Scientist: The target is a Mor transcription activator domain-containing protein from Bacillota: MRYVNAHDVLPEELLMEIQKYVQGDLIYVPKPQKERIQWGALSGERQRLQKRNEHIKEQYQDGMPLLKLAEQYHLSIETIKKIIYKK

The starting design is an 82-residue minibinder: SDEYEPELVLEMPDKKGILYLEIYKSGRLMLFLKKDGKYIYSHRFSRKQKKRLLSKFRRHAKKSPNSIIEEIVAALEKSLAQ

Backbone model:
Amino acid sequence: MRYVNAHDVLPEELLMEIQKYVQGDLIYVPKPQKERIQWGALSGERQRLQKRNEHIKEQYQDGMPLLKLAEQYHLSIETIKKIIYKK
Amino acid sequence: SDEYEPELVLEMPDKKGILYLEIYKSGRLMLFLKKDGKYIYSHRFSRKQKKRLLSKFRRHAKKSPNSIIEEIVAALEKSLAQ
């Protein structure tokens, strides 16, 4: 895998052409929006894991590759596959 | 498979984070926007979009030989042939 700075290798016209595909209405929501009281450590942890797993599934449906999900959530690819391909 | 790493990653800043164009061995292209350690946006190019990009990149490859532009052209050609 090679990492390059696009500004070092592409003319400005091509950079702008790629940038057109970034949606202008992207909304980043970094904060968890939990207004409910956490009930018990075990109960709260199970809810957190369930919510994480639902986010993983949603991102996969939106086209996020398995390797990117593993990187973002600090999980193995095998764990990500288990979450996505649950039987 | 979707679990392979990209062969080439082009990194560029964006107003909302860092933008990554990723080229895979298969010729697949993905666009990611990363902010605060998270991928907040991803884009998978349609066939029509790949054709538009190919046209633009080919024009520049003819004007000025550039190994990265040529590699992206080859990836787009490979992807569209599938």

How does it sit?

Colleague: The structures are modelled, so every binding effect is a prediction too. The binder's first strand pairs with the backbone of target R2, V4 and A6. Its sheet and helices cover a hydrophobic patch around target L10, L14, I18 and Y21, while binder F32 and Y39 meet target M64 and K68.

Scientist: What does D2E/E11L/K16N/F45A do to the binder?

Colleague: E11 pairs with the target backbone, F45 touches target Y21, and D2 and K16 are peripheral. The candidate ranks worse. L11 keeps the pairing and reaches target N5, but A45 leaves Y21, a possible cost.

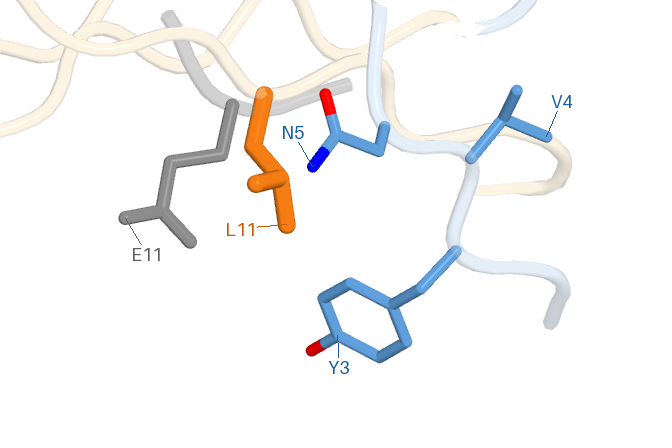
E11L near target Y3, V4 and N5, with the old side chain gray, the new one orange and target residues blue. In every panel, a dashed line is a polar contact in that particular model; the text follows the consensus of the predictions, so the two can differ.

Scientist: And R28Q/K38M?

Colleague: R28 grazes target G63, and K38 rests against target Q72. Predicted affinity is about unchanged, so the start remains the incumbent. Q28 loses touch and M38 keeps Q72, suggesting neither charge matters much.

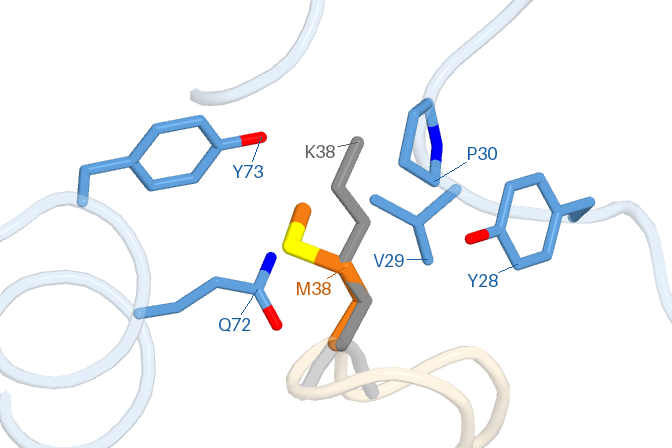
K38M near target Y28, P30, Q72 and Y73.

Scientist: What about E3N/K38Y/S42A/K56I?

Colleague: E3 has no steady partner. K38 meets target Q72, S42 brushes target D62, and K56 lies against target E17. This ranks about level and is not kept. Y38 moves to target P30 and K31, A42 meets target M64, and I56 retains E17. Contacts lost elsewhere may offset the new ones.

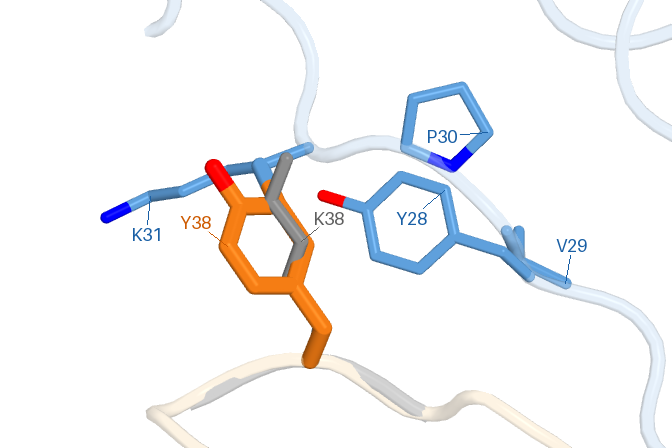
K38Y near target P30 and K31, with the old binder overlaid on the new pose.

Scientist: How does Y4N/D14N/E22D fare?

Colleague: Y4 and D14 only skim target L67 and V22, while E22 forms a salt bridge with target K68. It is a predicted gain and becomes the incumbent. D22 keeps the bridge, N4 hydrogen-bonds to target Y60, and binder E5 settles against target P65 and L66. A better-seated N-terminal loop may explain it, though no edit is isolated.

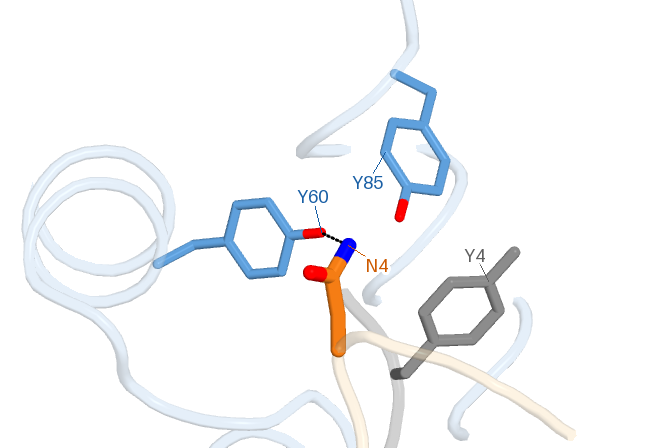
Y4N near target Y60 and Y85, with the old binder overlaid on the new pose.

Scientist: Then E11A/I40L?

Colleague: E11 belongs to the strand pairing, and I40 grazes target I27. Predicted affinity falls. A11 still pairs and touches target Y3, but L40 has no steady partner, and binder E5 leaves target P65 and L66, perhaps undoing the loop's seating.

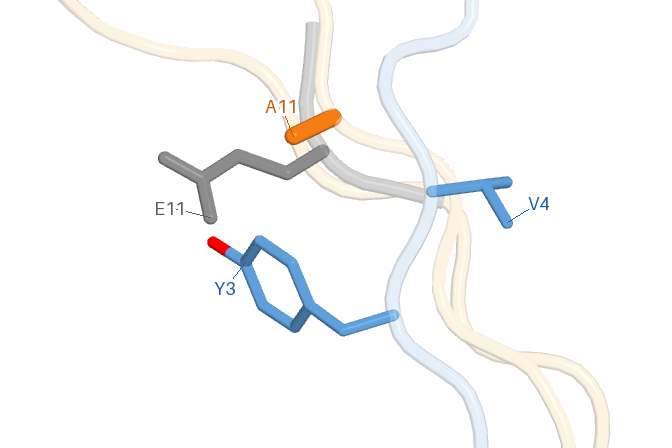
E11A near target Y3 and V4.

Scientist: What happens with E7N/L19F/F32N/F45Q?

Colleague: E7 pairs with target R2, L19 touches target Q19 and V22, F32 covers target M64, P65 and K68, and F45 meets target Y21. The predicted loss is large. N7, F19 and Q45 keep their partners, but N32 hardly reaches K68. I suspect the small amide cannot replace the ring's nonpolar surface.

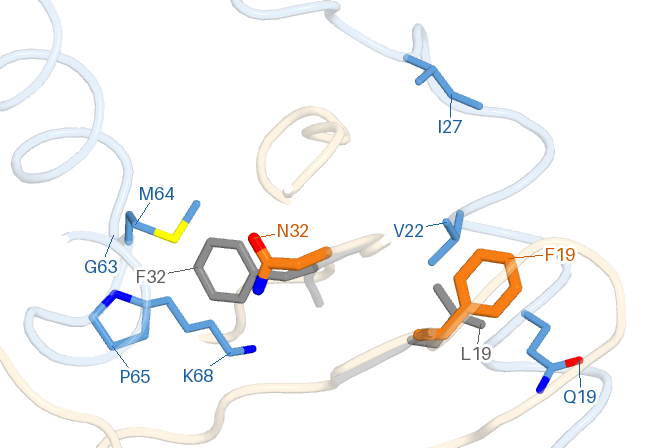
F32N and L19F near target Q19, V22, M64, P65 and K68.

Scientist: And E7Q/L10R/L53W/I69V?

Colleague: E7 pairs with target R2. Binder L10, L53 and I69 cover hydrophobic residues including target V4, L10, L14 and Y21. It ranks far worse, with no reliable placement. Burying arginine or fitting a bulky tryptophan there could be responsible.

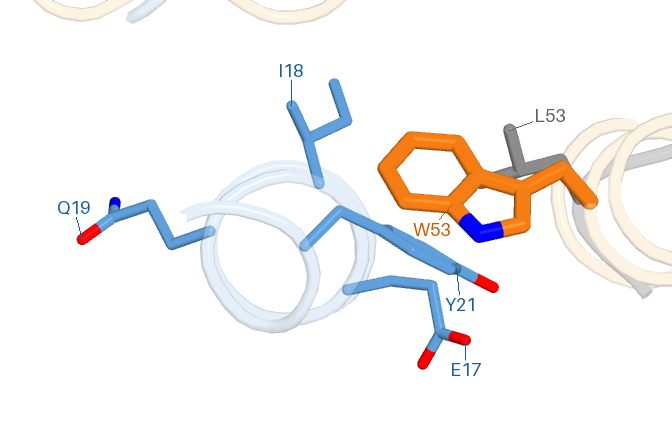
L53W near target E17, I18 and Y21, with the variant overlaid on the earlier pose.

Scientist: What of Y24N/Y41F/Q49E/R52H?

Colleague: Y24 skims target G63 and P65. Y41 hydrogen-bonds to the backbone of target Y21, which Q49 also touches. R52 bridges to target E17 but sits near positive target K20. The candidate is superior by the score and takes over. F41 lies against Y21 and V22, E49 keeps Y21, H52 hydrogen-bonds to E17, and binder N4 gains contact with target Y60 and G63. Relieved repulsion may contribute, and the old hydroxyl seems dispensable.

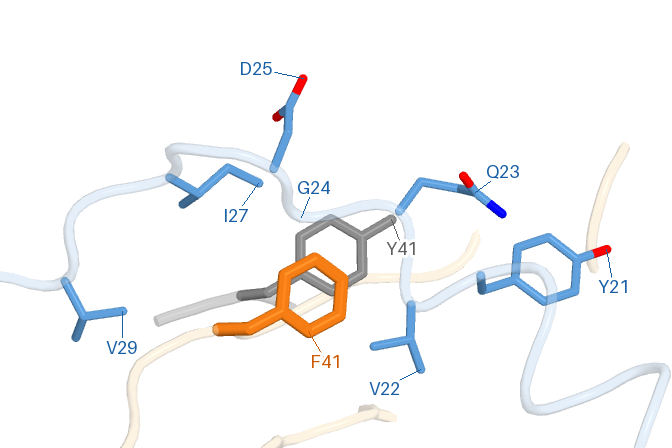
Y41F near target Y21, V22 and Q23.

Scientist: How about R28Y/I68M?

Colleague: R28 brushes target G63, and I68 touches target V9. Predicted affinity drops sharply. M68 adds target V4, but Y28 finds no steady partner, and binder N4 loses its hydrogen bonds to the target backbone. Why that loop loosens is unclear.

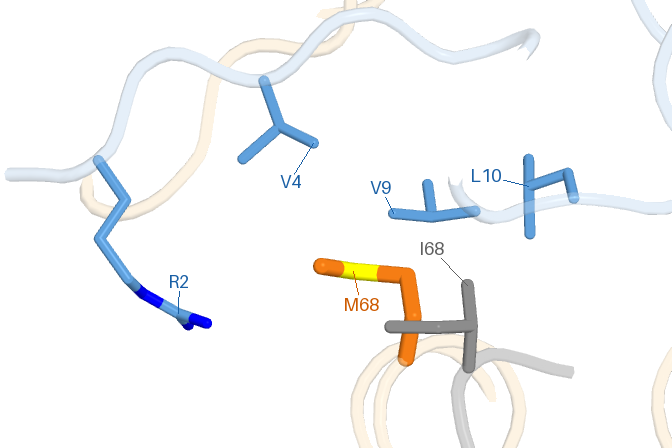
I68M near target R2, V4, V9 and L10.

Scientist: And D2Y/F57E?

Colleague: D2 now hydrogen-bonds to target Y60 and L66, and F57 covers target L10, L14 and I18. The pair is predicted to weaken binding greatly, and the pose becomes uncertain. A carboxylate probably suits that oily patch poorly, though D2Y may also cost.

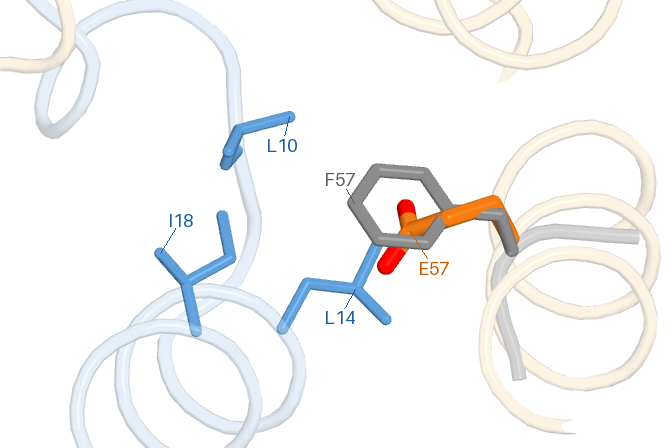
F57E near target L10, L14 and I18, with the variant overlaid on the earlier pose.

Scientist: What does N4W/Y20F do?

Colleague: N4 hydrogen-bonds to the backbone of target Y60 and M64, and Y20 touches target Y3. This ranks worse. F20 keeps Y3, and W4 touches Y60 and G63 without those bonds, so the compact amide probably fits better.

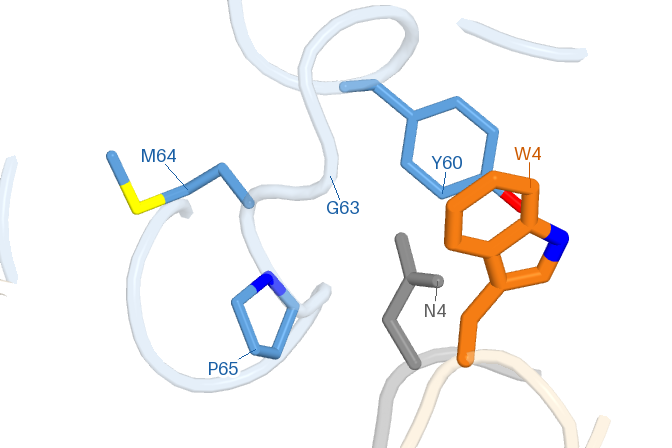
N4W near target Y60, G63, M64 and P65.

Scientist: Then M12I/F32L/Y39K?

Colleague: M12 touches target A6, L15 and I18. F32 and Y39 cover the stretch from target M64 to Q72, with Y39 hydrogen-bonding to E71 and Q72. It is far inferior by the score. I12 keeps its partners, but L32 and K39 disengage and the pose shifts, suggesting the rings anchor this side.

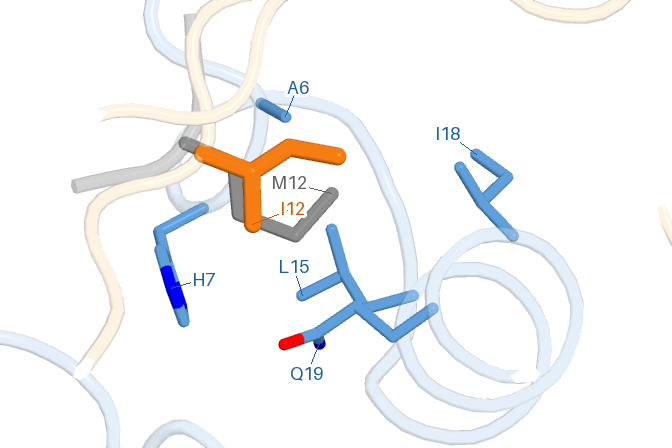
M12I near target A6, L15, I18 and Q19, with the old binder overlaid on the new pose.

Scientist: What about M30H/R44K?

Colleague: M30 rests on target G63, and R44 hydrogen-bonds to the backbone of target D62. A large predicted loss follows, without a dependable pose. Histidine is more polar than methionine and lysine offers different hydrogen-bond geometry, so either could matter.

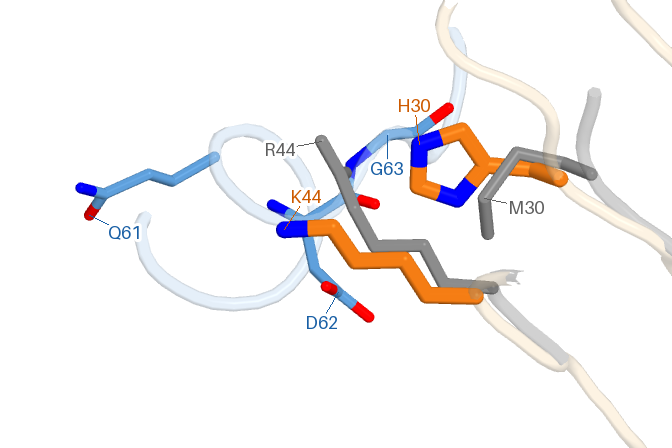
M30H and R44K near target Q61, D62 and G63, with the variant overlaid on the earlier pose.

Scientist: And R28Q/L31M/F57Y/E71K?

Colleague: R28 grazes target G63, L31 and F57 meet the hydrophobic patch, and E71 bridges to target R2. It ranks far worse, and its placement is unresolved. R28Q looked tolerable earlier, so I suspect the others, especially lysine facing R2 or a hydroxyl in the patch.

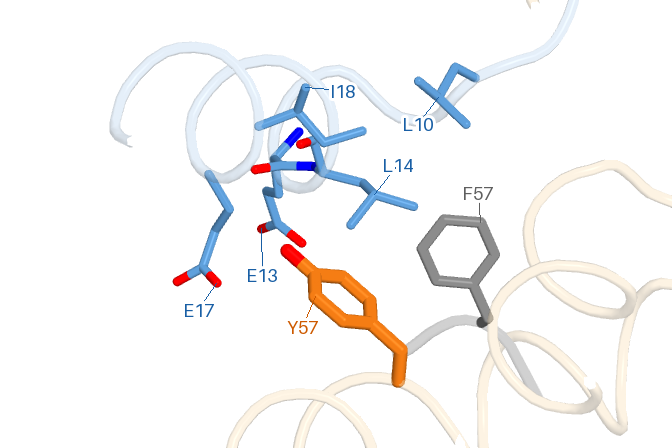
F57Y near target L10, L14 and I18.

Scientist: How does L10V/D22W/Y39R/L53Q fare?

Colleague: Binder L10 touches target A6 and L10, D22 bridges to target K68, Y39 meets target K68, E71 and Q72, and L53 touches target Y21. Predicted affinity falls steeply, leaving no trustworthy pose. With hydrophobic and polar contacts altered together, the cause cannot be separated.

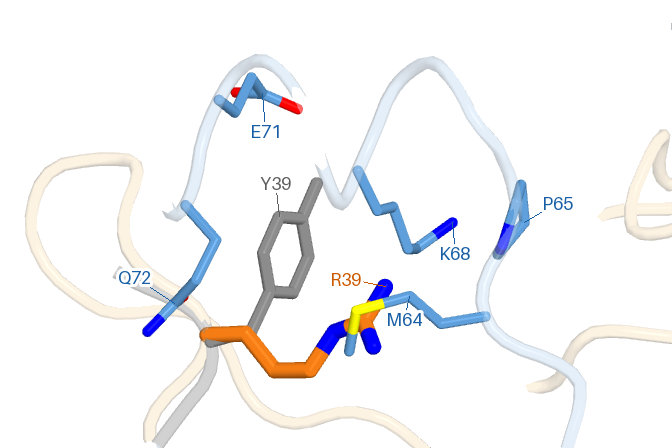
Y39R near target K68, E71 and Q72, with the variant overlaid on the earlier pose.

Scientist: What happens with D2Y/F32V?

Colleague: D2 hydrogen-bonds to target Y60 and L66, and F32 spans target M64, P65 and K68. The result is far inferior by the score. Y2 touches target L66, K81 and Y85 but lacks those bonds, while V32 retains only M64. Each smaller residue at 32 covers less, which likely contributes.

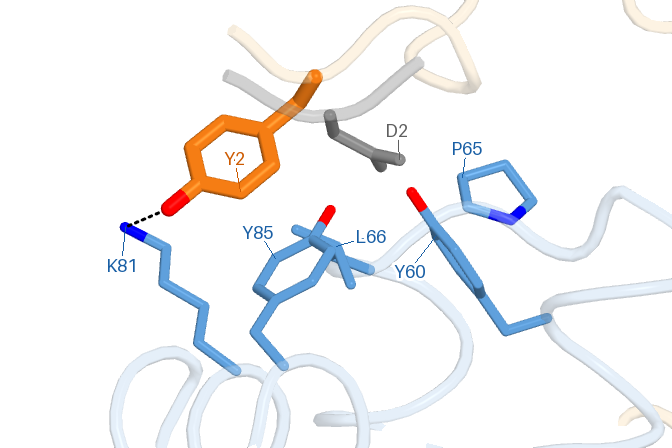
D2Y near target Y60, L66, K81 and Y85.

Scientist: And H60A/V73I?

Colleague: H60 touches target P11, E13 and L14, hydrogen-bonding to E13. V73 has no steady target partner. The edits are predicted to strengthen binding and are carried forward. A60 keeps only L14, I73 stays off the interface, and binder D2 gains a hydrogen bond to target Y85. The local contacts do not explain the gain, though helix stability might.

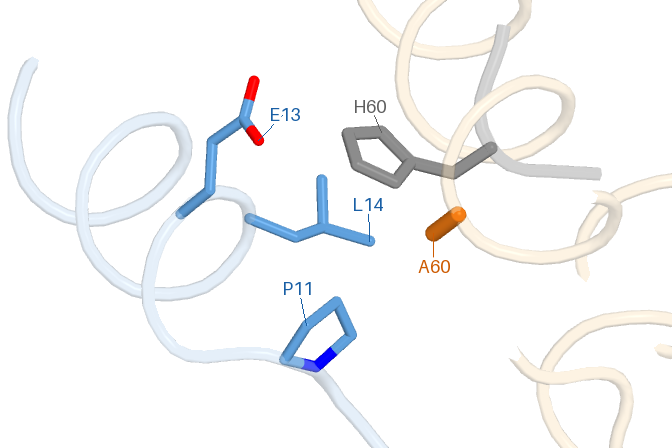
H60A near target P11, E13 and L14.

Scientist: What of E11D/E49S?

Colleague: E11 pairs with target V4 and A6, and E49 touches target Y21. This ranks far worse, with no credible pose. Aspartate favors strands less and serine has little reach, so either might be responsible.

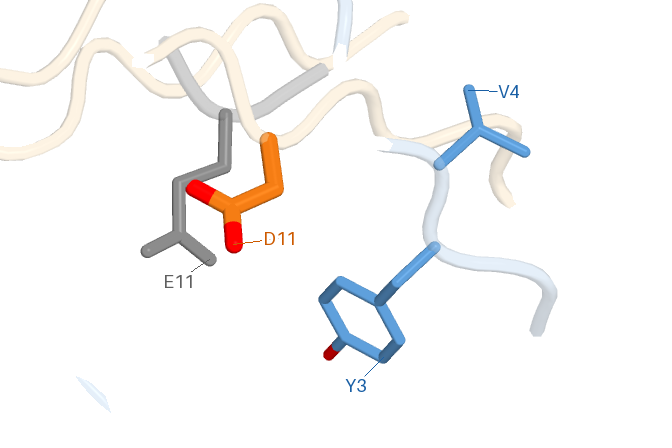
E11D near target Y3 and V4.

Scientist: How about D22I/H52F?

Colleague: D22 bridges to target K68, and H52 now only brushes target E17 and Y21. The predicted loss is large. F52 lies against E17, but I22 disengages, and binder D2 loses contacts with target Y60 and Y85. The missing salt bridge is a plausible cause.

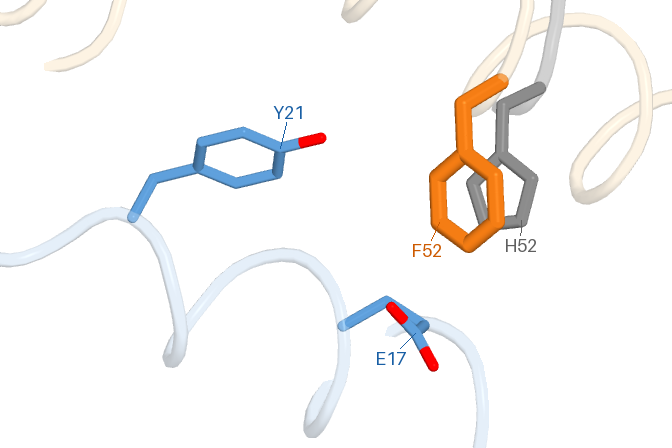
H52F near target E17 and Y21.

Scientist: Which design is best overall?

Colleague: The incumbent carrying Y4N/D14N/E22D/Y24N/Y41F/Q49E/R52H/H60A/V73I, which ranks far better than the start and has a confidently predicted interface: SDENEPELVLEMPNKKGILYLDINKSGRLMLFLKKDGKYIFSHRFSRKEKKHLLSKFRRAAKKSPNSIIEEIIAALEKSLAQ

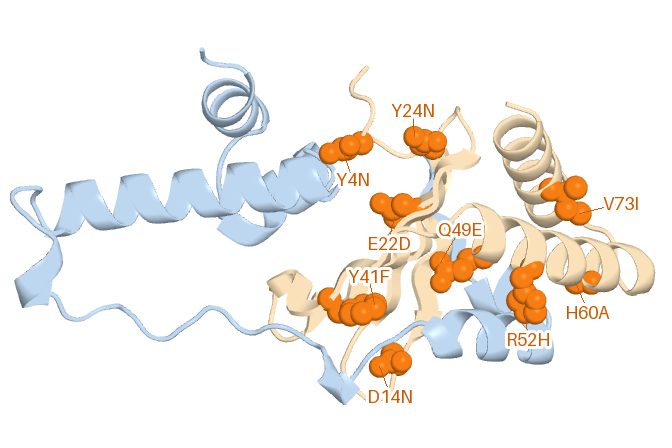
The final complex, target pale blue and binder pale orange, with side chains that differ from the start as orange spheres.

Scientist: So what does this target want?

Colleague: The predictions favor a strand at binder positions 7 to 11, paired with target R2 to A6 and retaining E11. They favor nonpolar side chains at binder L10, M12, L31, F41, F57 and I69 over the hydrophobic patch, and rings at binder F32 and Y39 beside target M64 to Q72. Acids at binder 22 and 71 complement target K68 and R2, while compact polar D2 and N4 hydrogen-bond around target Y60. Binder 38 appears tolerant, and alanine suffices at 60.

Because the edits come in groups, individual roles remain inferences. Still, the predictions argue against putting charge into the hydrophobic patch, shrinking F32, replacing Y39 with a basic residue, removing those acids, or placing bulky rings at binder 2 and 4.